Designing a minibinder for a bacterial four-helix bundle protein

The target is a bacterial four-helix bundle protein, or possibly one domain of it: MFIPGICLCDCVGDGVSECVGEQKISDPTQLEVYKMAHELTILIYKLTANFPKEELFGLSSQMKRAASSICANLMEGSYRNNTKEFRQFCGIARGSAGELKYFLILSSDLGYLDKNIAMGLITKTDTISKMIYGLIKSLERKI

The starting design is a 64-residue minibinder: GEEEQDLSLIVALIMGNPEAKEAVENGKLLSKELKEELIKSLSKYFSEEEIEEAFEYLDKKAQQ

Backbone model:
Amino acid sequence: MFIPGICLCDCVGDGVSECVGEQKISDPTQLEVYKMAHELTILIYKLTANFPKEELFGLSSQMKRAASSICANLMEGSYRNNTKEFRQFCGIARGSAGELKYFLILSSDLGYLDKNIAMGLITKTDTISKMIYGLIKSLERKI
Amino acid sequence: GEEEQDLSLIVALIMGNPEAKEAVENGKLLSKELKEELIKSLSKYFSEEEIEEAFEYLDKKAQQ
Repeated sequence: MFIPGICLCDCVGDGVSECVGEQKISDPTQLEVYKMAHELTILIYKLTANFPKEELFGLSSQMKRAASSICANLMEGSYRNNTKEFRQFCGIARGSAGELKYFLILSSDLGYLDKNIAMGLITKTDTISKMIYGLIKSLERKI
Repeated sequence: GEEEQDLSLIVALIMGNPEAKEAVENGKLLSKELKEELIKSLSKYFSEEEIEEAFEYLDKKAQQ
């Protein structure tokens, strides 16, 4: 059972054995950071469709890969059913956010992406990165 | 459906603009000048009808 933005471990602190909060992470699509990253990915797909055709297998492809990798790694980590591995995949997801941030800067500097739009997407990417970092720190306390 | 998803995406893009975010968070309407600038940027990707719908949504939310 998932509730958006809810603690990953409901049983902690009741005086019983530590609940495997990972049983509450079985569907990461309920995480706010996942929802934000998925929305960002859809935006990247829509916006890169207007890039020059010579970028189809270059910057366009790289940006779509980096964006989608955020959610893909959160999903893969959750299917490993292991807190240590989930944290590792969250780390990879955060790395993809950093990579996407660079591509957004580059796309703006090359004139492919509107400066105002790029600025907003960079801000959203930074928020996602901070939220994943918070998730990583929460998971580290449980390892 | 797809129009509701586009509205959410357009709103997300508009709220990425610091001036727009500040206005909405302070319960203020988006200025005409800001709307014109945003339409110029967003119309490359979305129809003006969809963009205007997003402005109406944000203006209504700011007044609540």

All structures and binding effects here are computed rather than measured, so they could be mistaken.

On the binder's first helix, Asp6 forms a salt bridge with target Lys46, Ser8 hydrogen-bonds to Glu39, and Leu9 and Leu13 rest on a patch formed by Glu39, Leu43 and Leu121. From its third helix, Glu37 and Ser41 hydrogen-bond to target Asn116 and Asp114, Ser41 and Leu42 meet Ile117, and Tyr45 lies against Leu47 and Asn50. Binder Phe46, in a loop, leans on target Lys46.

Each design makes one swap in the template, the best binder so far. Swapped residues belong to the binder, and the residues they touch belong to the target.

Design 1. L9F replaces a first-helix leucine that touches Glu39 and Leu43. Is its effect on affinity positive, negative or null? Prediction: Positive. Phe9 keeps both contacts and reaches Ile42, probably because the ring covers more nonpolar surface. Binder Leu13, Gly16 and Leu38 gain contacts with target Gly120, Thr123 and Asn116 respectively, while binder Tyr45 loses Asn50. L9F joins the template.

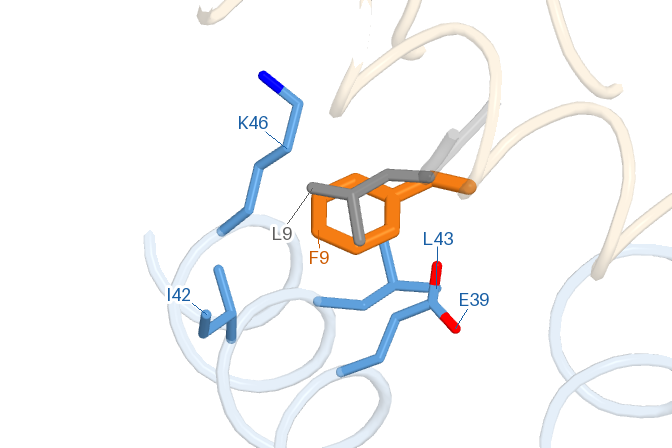
L9F near Glu39, Ile42, Leu43 and Lys46, with the old side chain gray, the new one orange and target residues blue. Each close-up shows one of several predicted models, with close polar atoms joined by dashes; the discussion ignores those that don't recur across predictions.

Design 2. L13H changes a first-helix leucine nestled among Leu43, Ile117, Gly120 and Leu121. Does this variant outperform the template? Prediction: No, it underperforms badly. No reliable bound arrangement emerges. A polar ring likely suits this greasy hollow poorly, so Leu13 stays.

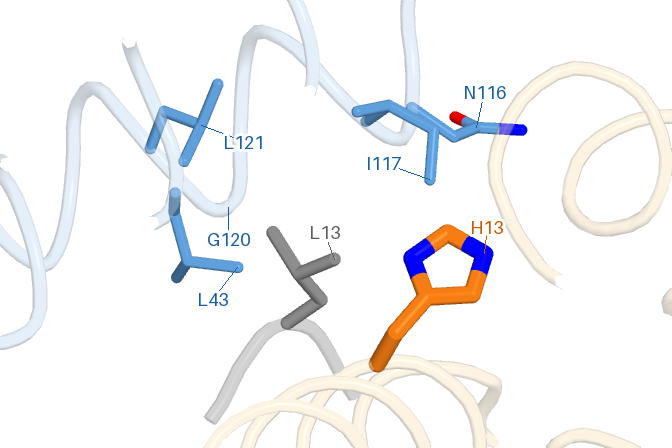
L13H beside target Leu43, Ile117, Gly120 and Leu121.

Design 3. F9W enlarges the ring lying on Glu39, Ile42 and Leu43. Should I expect binding to stay intact or change? Prediction: It changes for the worse. Trp9 trades Glu39 for Lys46, and binder Leu13 loses Gly120. The double ring may overshoot the size this patch favors. Phe9 remains.

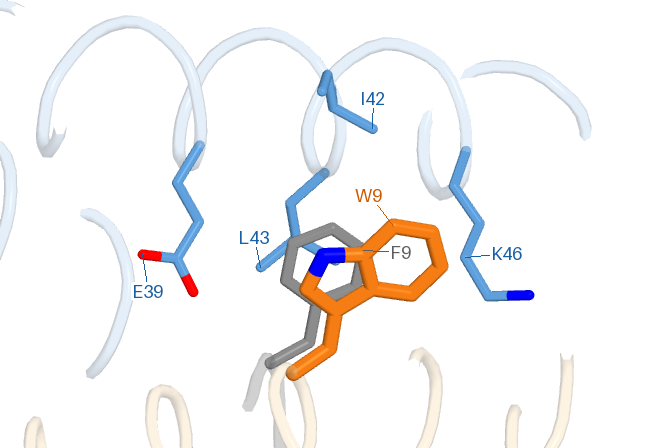
F9W with target Glu39, Ile42, Leu43 and Lys46.

Design 4. F46L replaces the loop phenylalanine resting on target Lys46. Is the effect positive, negative or null? Prediction: Strongly negative. The binder has no dependable placement. A flat ring may cover the lysine's hydrocarbon stem, or support the binder's loop, better than leucine can. Phe46 is kept.

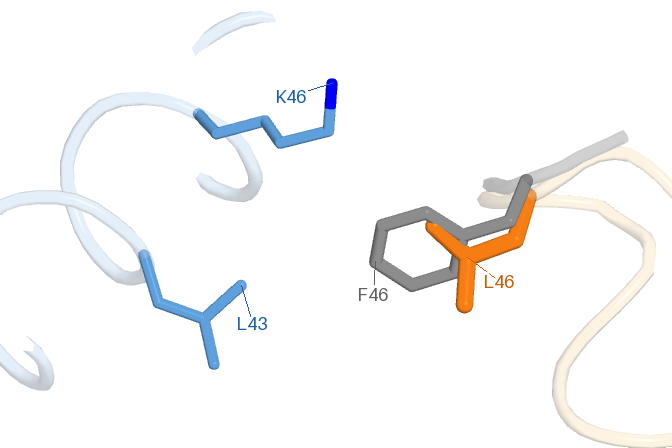
F46L, overlaid on the template's pose, near target Leu43 and Lys46.

Design 5. S8R replaces a first-helix serine that now only grazes Glu39. Is it correct to say the variant outperforms the template? Prediction: Yes, it does. Arg8 forms a salt bridge with Glu39, presumably because it has both the reach and the positive charge that serine lacks. The template now carries L9F and S8R.

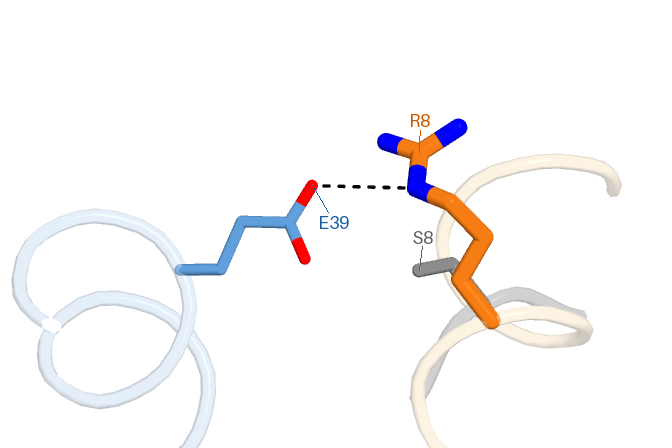
S8R next to target Glu39.

Design 6. E37T shortens a third-helix glutamate that hydrogen-bonds to Asn116. Will binding hold steady or change? Prediction: It weakens. Thr37 hardly reaches Asn116, and binder Leu38 loses its contact there too. Threonine seems too short to maintain the bond, so Glu37 stays.

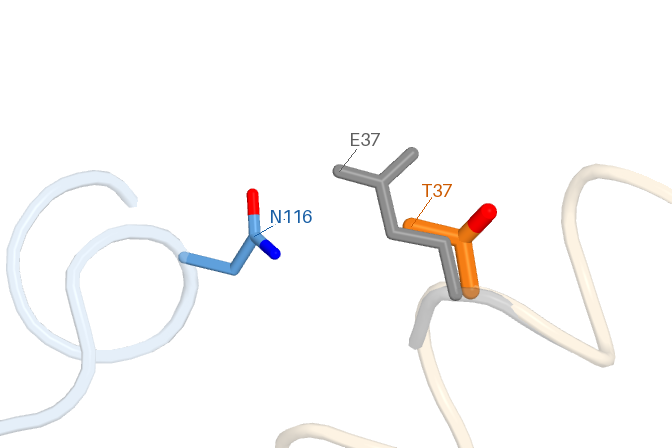
E37T next to target Asn116.

Design 7. L38N puts an amide in place of the third-helix leucine that lies against Asn116. Is the effect positive, negative or null? Prediction: Strongly negative. The modelled complex is uncertain. Although its partner is polar, this position may need leucine's particular nonpolar shape. The swap is dropped.

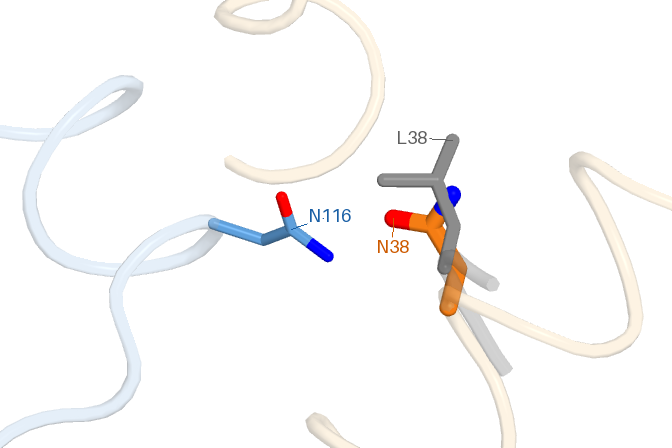
L38N beside target Asn116.

Design 8. Y45F removes the hydroxyl from a third-helix tyrosine that touches Leu47, Asp114 and Ile117 and hydrogen-bonds to the Asp114 backbone. Does the variant beat the template? Prediction: No, it underperforms. Phe45 keeps Leu47 and Ile117 and adds Asn50, while binder Ser41 settles against Asp114. That extra packing apparently cannot repay the lost hydrogen bond. Tyr45 remains.

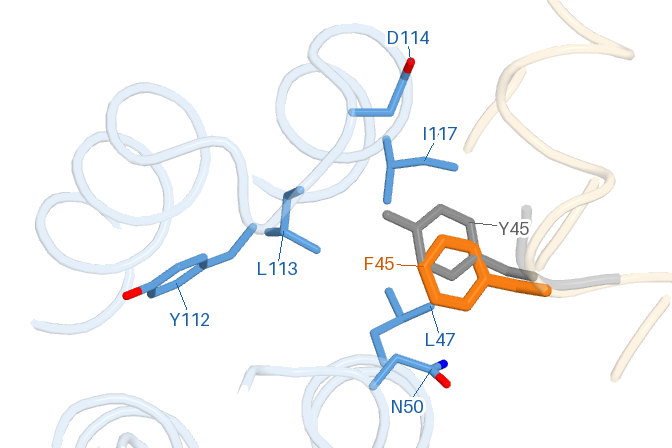
Y45F among target Leu47, Asn50, Asp114 and Ile117.

Design 9. G16A adds a methyl to a first-helix glycine whose backbone hydrogen-bonds to Thr123. Should I expect binding to stay intact or change? Prediction: It becomes much worse. Ala16 touches Gly120 instead, and the binder shifts: its Leu13 loses Ile117 and Gly120, and its Phe9 trades Glu39 for Lys46. The helices probably approach too closely here to admit a methyl. Gly16 stays.

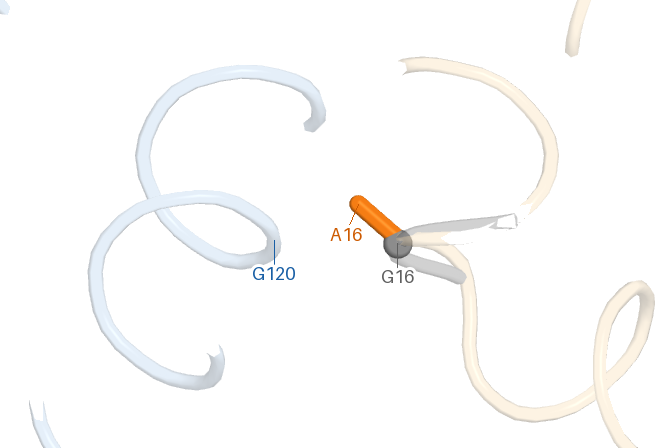
G16A near target Gly120, with the old binder overlaid on the new pose.

Design 10. L13M offers an unbranched nonpolar side chain in place of the leucine touching Leu43, Ile117, Gly120 and Leu121. Is the effect positive, negative or null? Prediction: Strongly negative. No convincing binding mode appears. Since methionine fares poorly as histidine does, the hollow seems to select for shape as well as greasiness. Leu13 is retained.

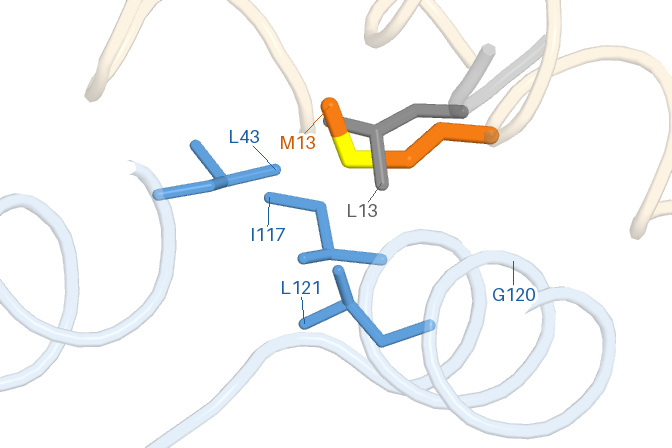
L13M among target Leu43, Ile117, Gly120 and Leu121.

Design 11. R8N replaces the arginine salt-bridged to Glu39. Does this variant outperform the template? Prediction: No, it falls short. Asn8 makes no lasting contact, and binder Ser41 stops pressing against Asn116. Like serine, asparagine is short and neutral, which likely explains why Arg8 keeps its place.

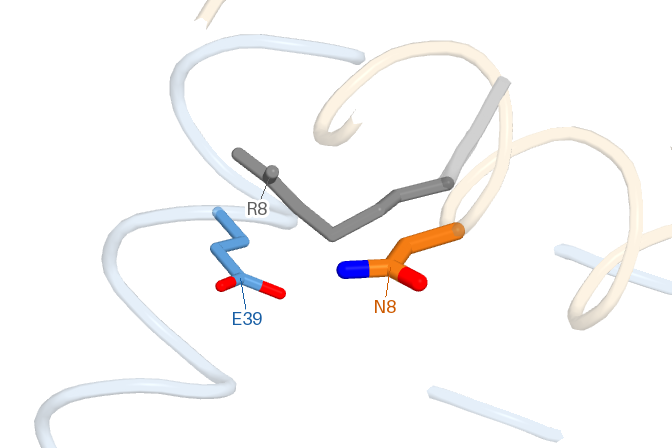
R8N beside target Glu39.

Design 12. L13F puts a phenyl ring where leucine meets Leu43, Ile117, Gly120 and Leu121. Will binding hold steady or change? Prediction: It worsens sharply. Phe13 sits on Asn116 and Ile117, and the whole binder moves. Its Phe9 leaves Glu39 and Ile42 for Leu121, and its Glu37 loses the bond to Asn116, though Tyr45 and Phe46 find new contacts. The ring appears too bulky for the hollow, so Leu13 stays.

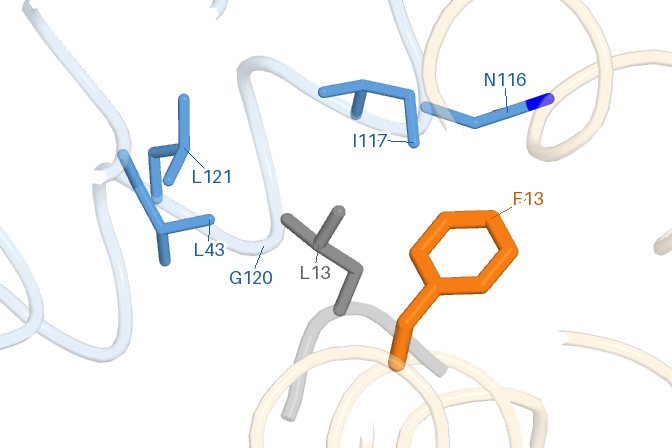
L13F with target Leu43, Asn116, Ile117, Gly120 and Leu121.

Design 13. L38I moves the branch point of the leucine resting on Asn116. Is the effect positive, negative or null? Prediction: Strongly negative. The binder cannot be placed with confidence. Isoleucine is just as nonpolar, so this result and L38N together suggest that leucine's shape matters, perhaps also for the binder's own fold. Leu38 remains.

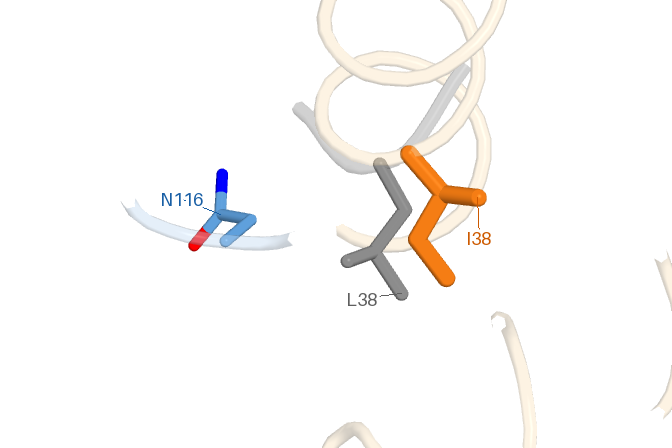
L38I next to target Asn116.

Design 14. E56D shortens a fourth-helix glutamate that has no stable target contact. Does the variant beat the template? Prediction: No, it underperforms. Asp56 makes no stable contact either, so the interface offers no explanation. Aspartate's lower helix propensity is one possibility. Glu56 is kept.

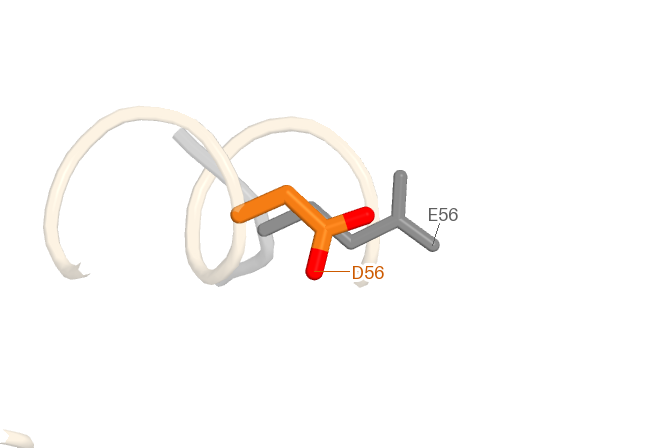
E56D, with no target residue near enough to show.

Design 15. K44Y replaces a third-helix lysine that lies against Asp114 and forms a salt bridge with it. Should I expect binding to stay intact or change? Prediction: It changes greatly for the worse. No trustworthy complex results. Tyrosine cannot supply the charge pairing, and its bulk may crowd this target loop. Lys44 stays.

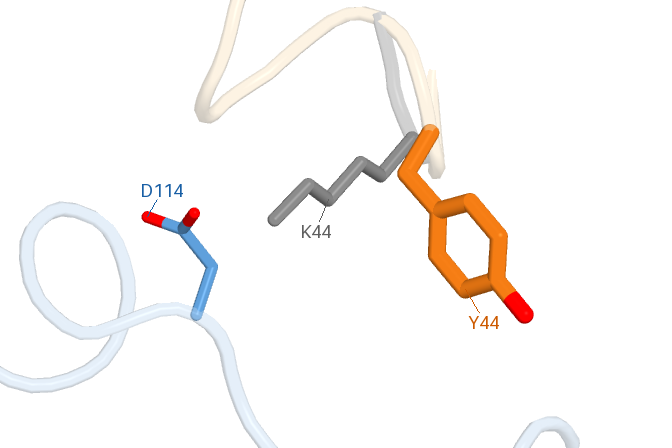
K44Y, overlaid on the template's pose, near target Asp114.

Design 16. A12I enlarges a first-helix alanine that just brushes Lys124. Is the effect positive, negative or null? Prediction: Positive. Ile12 nestles against Glu39 and Lys124, and binder Phe9 adds Lys46. Isoleucine probably fills a gap between the hydrocarbon stems of these charged residues. A12I joins the template.

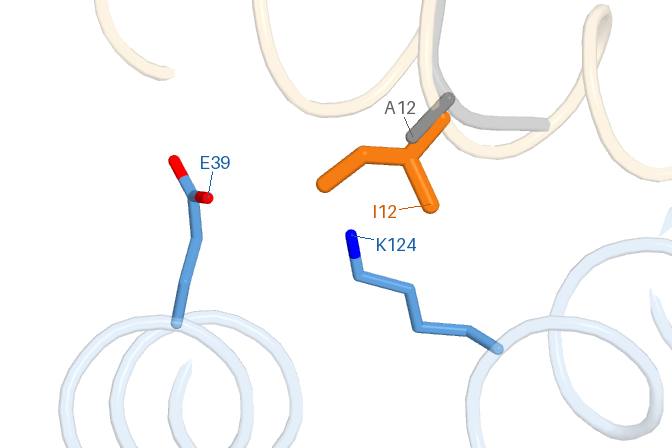
A12I with target Glu39 and Lys124.

The best design combines S8R, L9F and A12I. It is predicted to bind far better than the start, with a confidently modelled interface: GEEEQDLRFIVILIMGNPEAKEAVENGKLLSKELKEELIKSLSKYFSEEEIEEAFEYLDKKAQQ

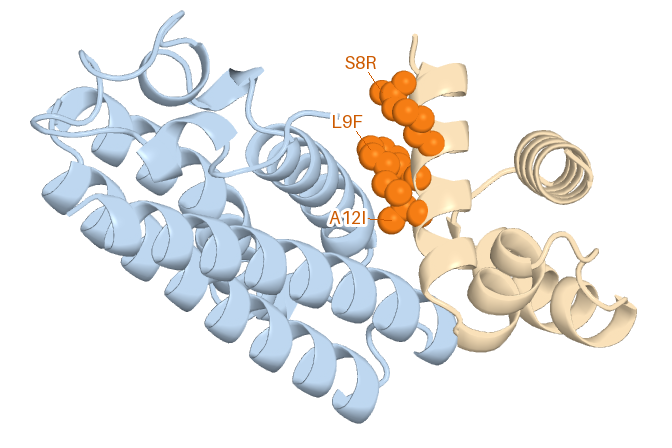
The final complex, with the target pale blue, the binder pale orange and side chains changed from the start as orange spheres.

What does this target want from a binder? On the first helix, the predictions favor closely fitted nonpolar side chains: phenylalanine at 9 over target Ile42 and Leu43, isoleucine at 12 between Glu39 and Lys124, and leucine at 13 in the hollow by Leu121. They also favor glycine at 16 for a close approach to Thr123, and a long positive side chain at 8 to pair with Glu39.

On and just after the third helix, they favor keeping binder Glu37 and Leu38 against target Asn116, Lys44 and the Tyr45 hydroxyl toward Asp114, and Phe46 against Lys46. Binder Asp6, Ser41 and Leu42 also sit in the interface but are untested.

The predictions argue against extra bulk at 9, 13 or 16, against shortening or neutralizing the polar links, and against assuming that a similar side chain will do, especially at Leu13 and Leu38.